# Mutations in a minibinder against methylglyoxal synthase

Target, methylglyoxal synthase: MNIALIAHDAKKELMVQFCIAYCGVLSRHSLCATGTTGKLVSEATGLEIQRFLGGSQGGDQQIAARIACNEVDLLLFFRDPLNPKPHEPNDMNLLRLCDMHNIPVATNIATAEVLIHGLERGDLDWRNILNPKD

Starting binder: SLLEELREQLEEFYAKRPTDDPAIAYIRAAAFDYIIDEARRALDGGESDESVRKMVQRYLKVLELFRDADDDSQ

Structure prediction before any mutation:
């Protein structure tokens, strides 16, 4: 499965710690991330991650393009709820695109816990019917 | 033992970085358990103590970047 990782600056520790905790599950899948998030996670865990630009440099838009092409099966998107930016329509665009393609999304740790365990159990395998990997 | 040494090292690392965010506290504990379990599996698989220490240092090197310059010191 193809998993995309995005974390706002205030949530990058949360993302790195989550990826350490579930490294065994994540290692079985293809990973992509915005540049800084991908760098931190790959350095901590040794996981192979396709890195796009940093979030402030258009990395979110690169991931949005993958989502729009239905190439993402799970999005982990840890947002900073305390400092929303008025011009962050990119956040809503990412979520909207996930809805259009029935892509599971976690925007917080509690949802990510449910989804990562579901991924491990095969609960997301119906995505393979929608996105055949040939 | 090496595992007890590594556990103490991780405990001290986080004792200097208290948090009142329950999500951070939870995931730190889950990541801690994973790191120790990985170290245990590596030792059981025949890895040297030095190799296992380097593995744990990789985690800590990245986690160090999240230290506040002015963390809680009471």
């Amino acid at each position: 499965m193809n998993i995309a990782l995005i974390a706002h600056d205030a949530k990058k520790e949360l993302m790195v710690q989550f990826c350490i905790a579930y490294c065994g599950v994540l290692s079985r899948h293809s990973l992509c991330a915005t540049g800084t998030t991908g760098k931190l996670v790959s350095e901590a865990t040794g996981l192979e991650i396709q890195r796009f630009l940093g979030g402030s440099q258009g990395g979110d838009q690169q991931i949005a393009a993958r989502i729009a092409c239905n190439e993402v099966d799970l999005l982990l998107f840890f947002r900073d709820p305390l400092n929303p930016k008025p011009h962050e329509p990119n956040d809503m665009n990412l979520l909207r695109l996930c809805d259009m393609h029935n892509i599971p999304v976690a925007t917080n740790i509690a949802t990510a816990e449910v989804l990562i365990h579901g991924l491990e159990r095969g609960d997301l395998d119906w995505r393979n019917i929608l996105n055949p990997k040939d | 033992s090496l595992l007890e040494e590594l556990r103490e090292q991780l405990e001290e690392f986080y004792a200097k970085r208290p948090t009142d965010d329950p999500a951070i506290a939870y995931i730190r504990a889950a990541a801690f358990d994973y790191i120790i379990d990985e170290a245990r599996r590596a030792l059981d698989g025949g890895e040297s103590d030095e190799s296992v220490r380097k593995m744990v240092q990789r985690y800590l090197k990245v986690l160090e970047l999240f230290r506040d310059a002015d963390d809680d010191s009471q």

All structures described here are computed models of the binder with its target, and all binding outcomes are predictions drawn from them, not measurements.

## L63F

L63F, in helix 3 of the starting binder, gives a poorer predicted binder. Leu63 rests against target Gln17 and Ile20, whereas Phe63 meets Glu13 instead, and binder Arg58 stops packing against target Glu43 and Ala44. The ring may be too bulky for the leucine's place. The starting binder remains the template, the best design so far and the one that receives the next mutation.

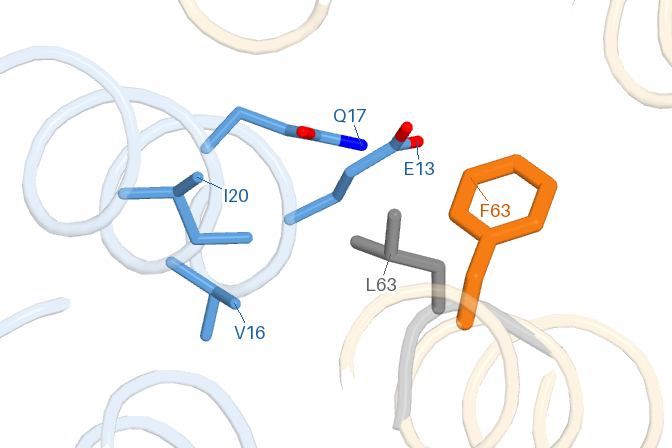
L63F with target Glu13, Val16, Gln17 and Ile20; in close-ups the old side chain is gray, the new one orange and the target's residues blue. Each close-up shows one of several predicted models, with close polar atoms joined by dashes; the description keeps to bonds found in a majority of the models.

## D72L

Predicted affinity decreases with D72L, in the binder's C-terminal loop. Neither aspartate nor leucine makes a lasting target contact here. Binder Ala31 loses touch with target Ala21, but the contacts offer no clear explanation. Asp72 is retained.

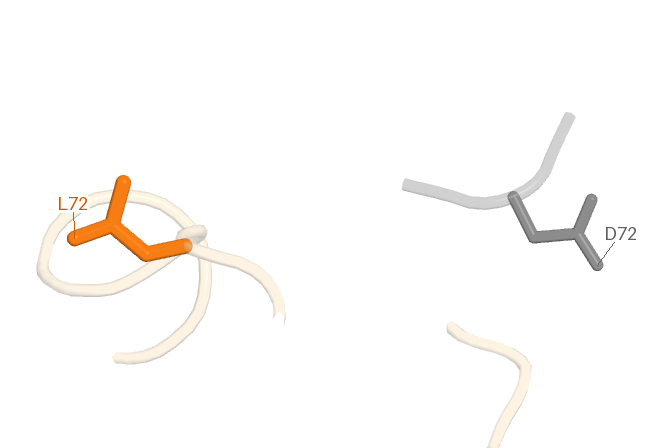
D72L, with the old binder overlaid on the new pose and no target residue near enough to draw.

## Y26H

The calculation disfavors Y26H, in helix 2. Like the tyrosine, His26 lies against target Glu113 and hydrogen-bonds to it, so the contacts do not account for the decline. The template is unchanged.

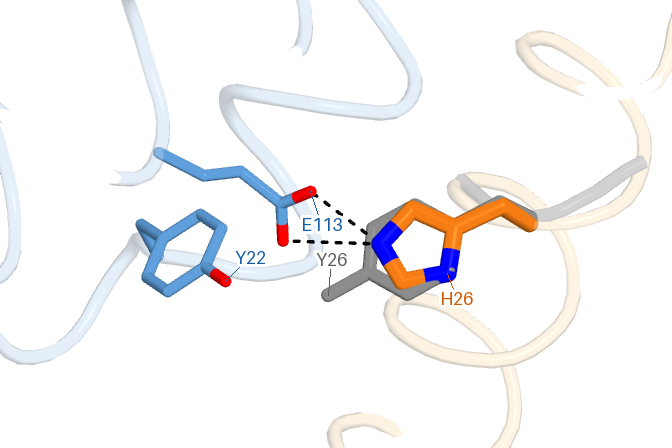
Y26H with target Tyr22 and Glu113.

## R28Y

R28Y, in helix 2, is predicted to diminish binding greatly. Arg28 forms a salt bridge with target Glu13 and lies along Gln17, while the variant cannot be placed reliably on the target. A neutral tyrosine cannot replace that charge pair, which probably helps anchor the helix. Arg28 stays.

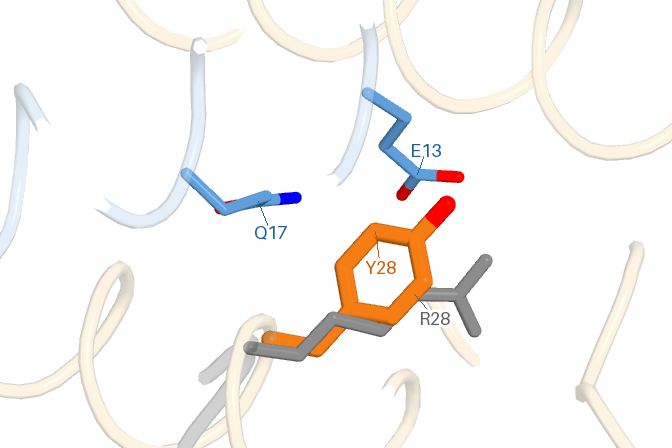
R28Y overlaid on the template's pose, with target Glu13 and Gln17.

## I24L

I24L, in helix 2, yields a better predicted binder. Leu24 touches target Glu13 and Leu14, just as Ile24 does. Moving the side-chain branch one carbon outward may improve the fit or suit the helix better, though the contacts themselves reveal no cause. This design becomes the template.

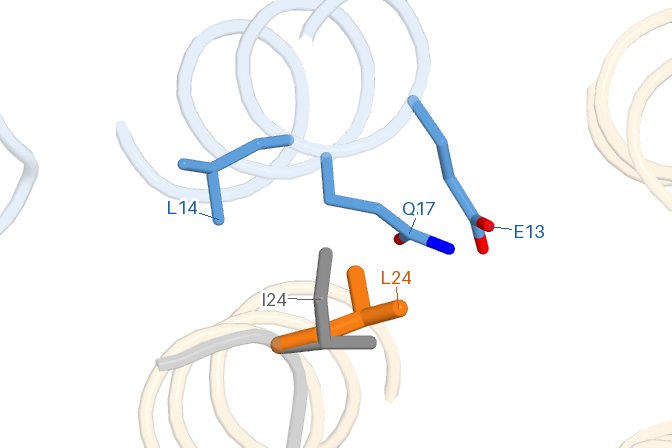
I24L with target Glu13, Leu14 and Gln17.

## K61R

K61R, in helix 3, leaves predicted affinity about the same. The positive charge is conserved, and neither side chain engages the target steadily. Binder Arg58 no longer packs against target Glu43, at no evident cost. The template keeps Lys61.

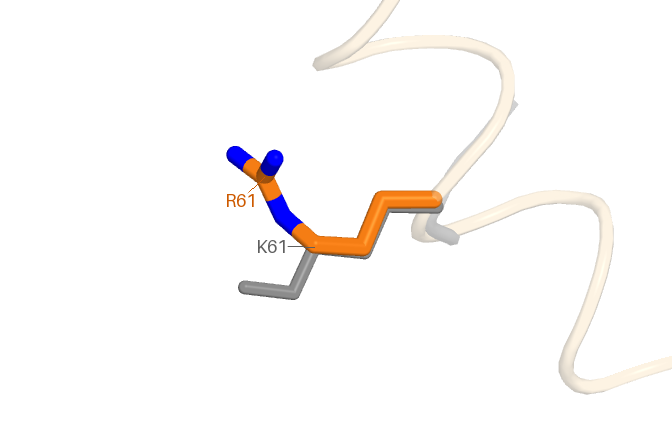
K61R, with no target residue near enough to draw.

## L63F

On the template carrying Leu24, L63F is predicted to diminish binding. This time Phe63 keeps the leucine's contacts with target Gln17 and Ile20, but neighboring binder Val62 parts from target Leu40. In both backgrounds, then, the ring seems to disturb packing elsewhere on helix 3. The mutation is dropped.

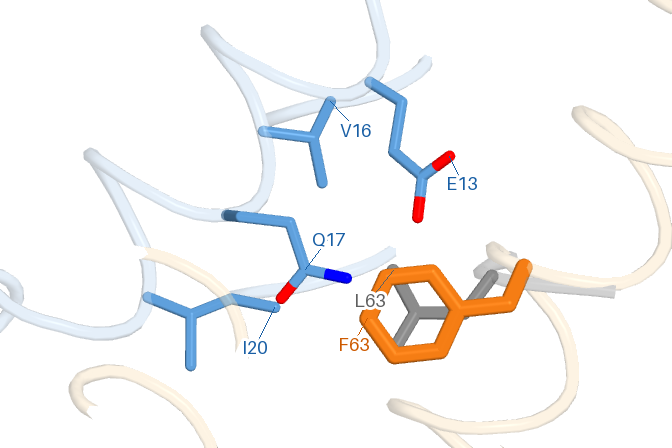
L63F with target Glu13, Val16, Gln17 and Ile20.

## A31F

With A31F, in helix 2, predicted affinity decreases sharply. The methyl group of Ala31 nestles among target Gln17, Ile20 and Ala21, and the phenylalanine variant has no dependable bound model. The binder and target helices probably approach too closely here to admit a ring. Ala31 is kept.

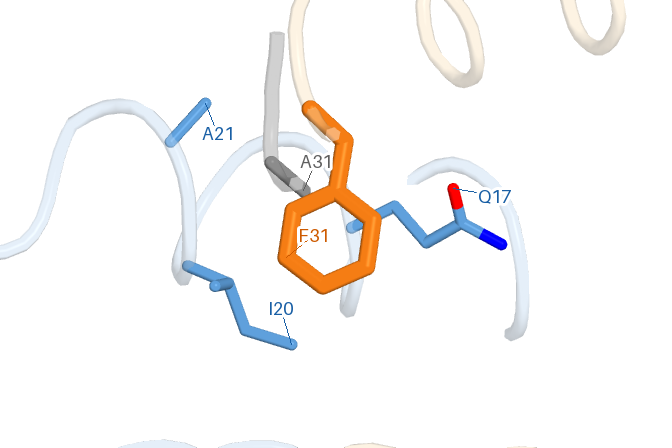
A31F with target Gln17, Ile20 and Ala21.

## R58Y+L63Y

The helix 3 pair R58Y+L63Y is strongly disfavored by the calculation. Tyr58 still leans on target Glu43, but hydrogen-bonds to that residue's backbone, where Arg58 bonds to the backbone of Ala44. Tyr63 leaves target Gln17 and Ile20 to touch and hydrogen-bond with Glu13, and binder Val62 loses target Leu40. The new polar contacts apparently fail to repay the lost packing, although the two mutations' effects cannot be separated. Neither is kept.

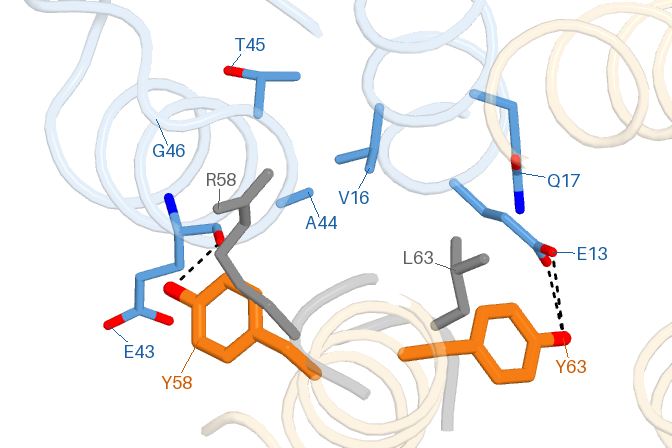
R58Y+L63Y with target residues including Glu13, Gln17, Glu43 and Ala44.

## A31Y+L63Q

A31Y+L63Q makes a much poorer predicted binder. In the template, both positions present nonpolar side chains to target Gln17 and Ile20; the variant's placement is uncertain. Crowding at position 31 would agree with A31F, but a polar glutamine in place of Leu63 may also contribute. The template stands.

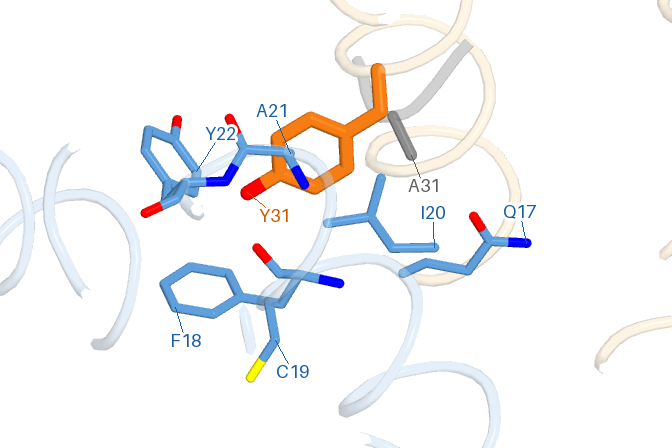
A31Y overlaid on the template's pose, with target Gln17 through Tyr22.

## I35D+L63H

Predicted affinity falls steeply for I35D+L63H, which alters helices 2 and 3. Ile35 and Leu63 both press on target Ile20, and no trustworthy complex emerges once they are replaced. A charged aspartate and a polar histidine are likely poor partners for that hydrocarbon side chain, though neither is tested alone. Both are discarded.

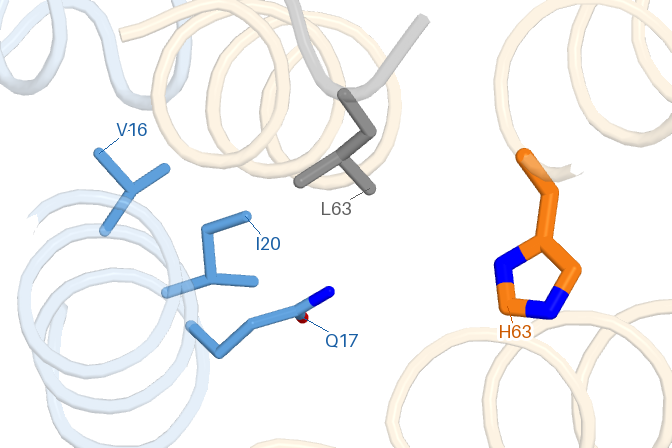
L63H overlaid on the template's pose, with target Val16, Gln17 and Ile20.

## L63W

L63W is predicted to diminish binding by a wide margin. Trp63 contacts target Glu13 in place of Gln17 and Ile20, and binder Val62 again separates from target Leu40. Together with the phenylalanine and tyrosine designs, this suggests that the site suits a compact aliphatic side chain better than an aromatic one. Leu63 stays.

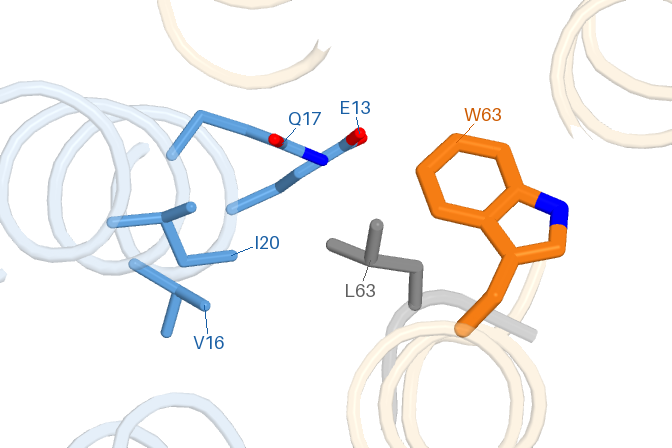
L63W with target Glu13, Val16, Gln17 and Ile20.

## I27E

The calculation heavily disfavors I27E, in helix 2. Ile27 sits against target Gln17, Phe18 and Ile109, whereas the glutamate variant finds no well-defined binding position. Burying a carboxylate in this largely nonpolar patch would cost it its water shell, a plausible reason for the result. Ile27 is retained.

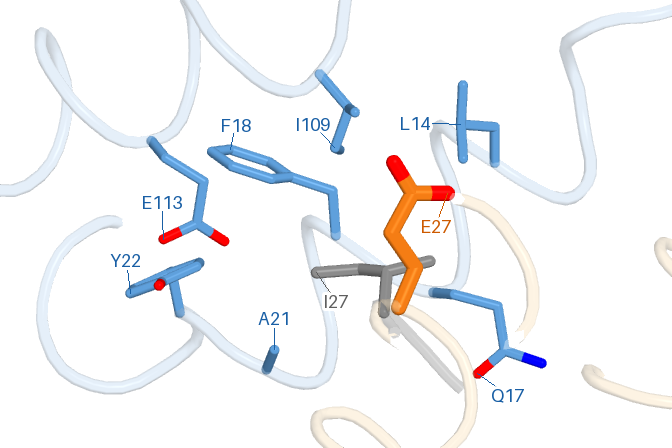
I27E overlaid on the template's pose, with target residues including Gln17, Phe18 and Ile109.

## L24V+I27Y

L24V+I27Y, both in helix 2, gives a poorer predicted binder. The shorter Val24 only grazes target Glu13 and Leu14. Tyr27 keeps the isoleucine's partners, adds target Leu14 and hydrogen-bonds to Glu113. Meanwhile, binder Tyr26 loses both its hydrogen bond and its packing with Glu113, and binder Leu63 loses target Gln17. The new contacts may simply come at the expense of existing ones, and neither mutation can be singled out. The template is unchanged.

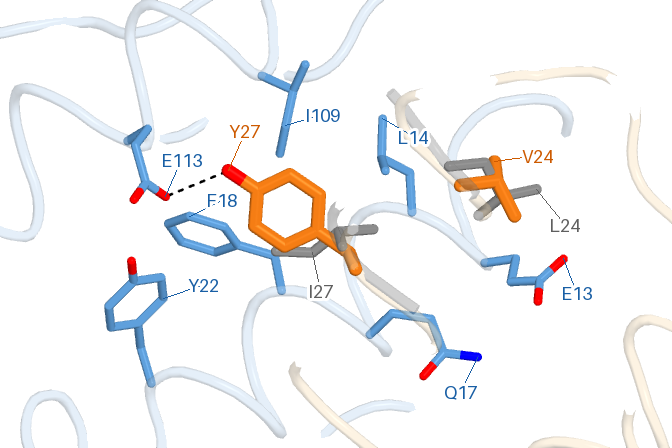
L24V+I27Y with target residues including Glu13, Leu14, Phe18, Ile109 and Glu113.

## I27H+F66W

A large decrease in predicted affinity follows I27H+F66W. Ile27 normally covers target Phe18 and Ile109, while Phe66, in the loop after helix 3, lies across target Lys12, Glu13, Val16 and Leu40. The variant's model is too uncertain to assign contacts. Polarity at position 27, extra bulk at position 66 or both could be responsible, and neither mutation is carried forward.

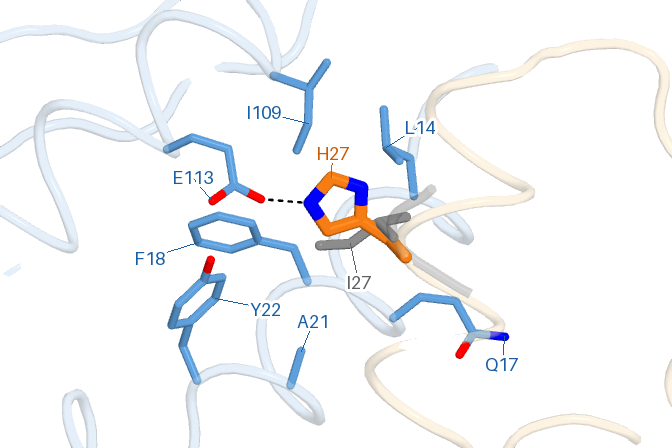
I27H with target residues including Gln17, Phe18 and Ile109.

## A31S

A31S is essentially neutral in the calculation. Ser31 preserves the contacts with target Gln17, Ile20 and Ala21 and adds a hydrogen bond to Gln17, while binder Arg58 stops packing against target Glu43. The contrast with phenylalanine suggests that small size is what matters here, and an extra hydrogen bond need not bring a gain. The template keeps Ala31.

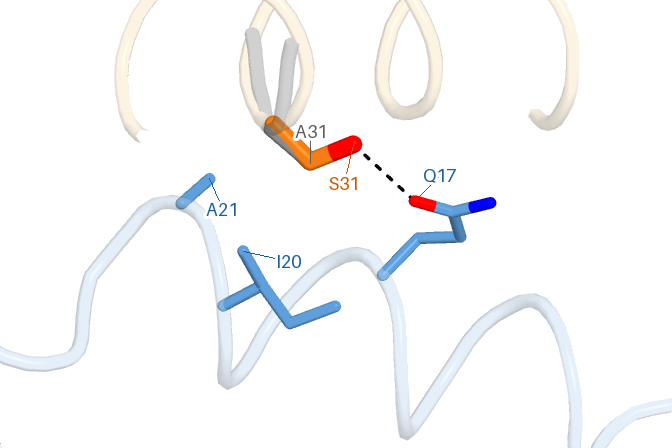
A31S with target Gln17, Ile20 and Ala21.

## Y26H+Y59K

Y26H+Y59K is predicted to boost binding. His26 maintains the hydrogen bond and packing with target Glu113. In helix 3, Lys59 gives up the tyrosine's packing against target Ile20 and Ala44 and hydrogen-bonds to the Ala44 backbone, while binder Arg58 loses its own bond there. Ala44 lies near the end of a target helix, where exposed carbonyls can suit a positive side chain. The earlier decline with Y26H alone hints at a role for Lys59, but that template differs and Y59K is not tested alone, so the gain belongs to the pair. Both mutations enter the template.

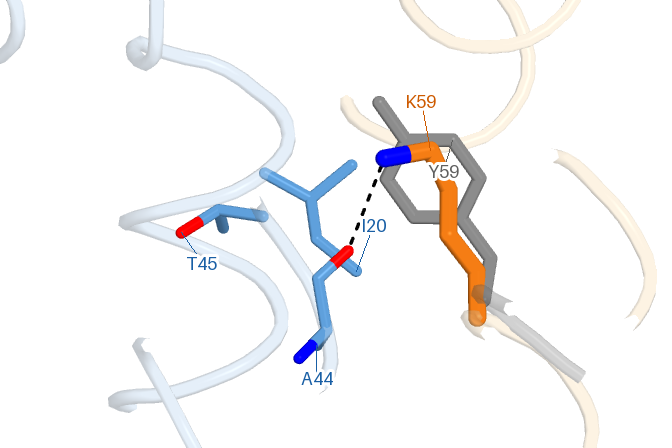
Y59K with target Ile20, Ala44 and Thr45.

## I35M

Predicted affinity holds roughly steady with I35M, in helix 2. Met35 contacts target Ile20 as the isoleucine does, suggesting that either nonpolar side chain serves. Binder Lys59 trades its hydrogen bond to the target Ala44 backbone for packing against Ile20. Ile35 is retained.

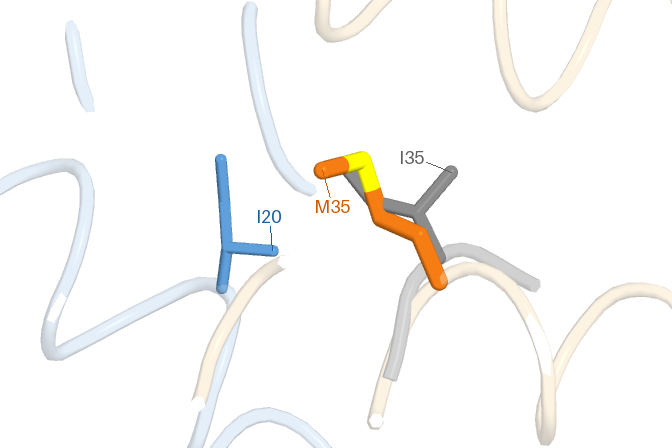
I35M with target Ile20.

## The resulting design and the target's preferences

The best design overall is I24L+Y26H+Y59K, a far better predicted binder than the start, with a confidently modeled interface.

Its sequence: SLLEELREQLEEFYAKRPTDDPALAHIRAAAFDYIIDEARRALDGGESDESVRKMVQRKLKVLELFRDADDDSQ

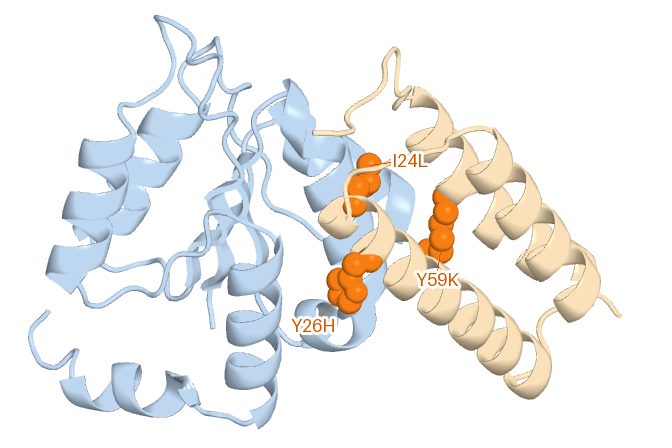
The whole final complex, with the target pale blue, the binder pale orange and the side chains changed by I24L+Y26H+Y59K as orange spheres.

The predictions favor a binder whose helices 2 and 3 fit closely around target Gln17 and Ile20. That calls for a small residue, alanine or serine, at binder position 31, and nonpolar side chains around it: isoleucine at 27, isoleucine or methionine at 35, and leucine at 63. Leucine is preferred to isoleucine at position 24, beside target Glu13 and Leu14. Binder Tyr34, Val62 and Phe66 extend the packing and Tyr14 hydrogen-bonds to target Gln17, although none of these four is varied alone.

Among the polar contacts, the predictions favor binder Arg28 paired with target Glu13, and the combination of binder His26 and Lys59, which hydrogen-bond to target Glu113 and the Ala44 backbone, respectively. They disfavor aromatic rings at binder positions 31 and 63, a negative charge at 27, polar replacements at 35 and 63 together, and the exchange of Arg28 for tyrosine. Across these designs, preserving the close nonpolar fit counts for more in predicted affinity than adding bulk or hydrogen bonds.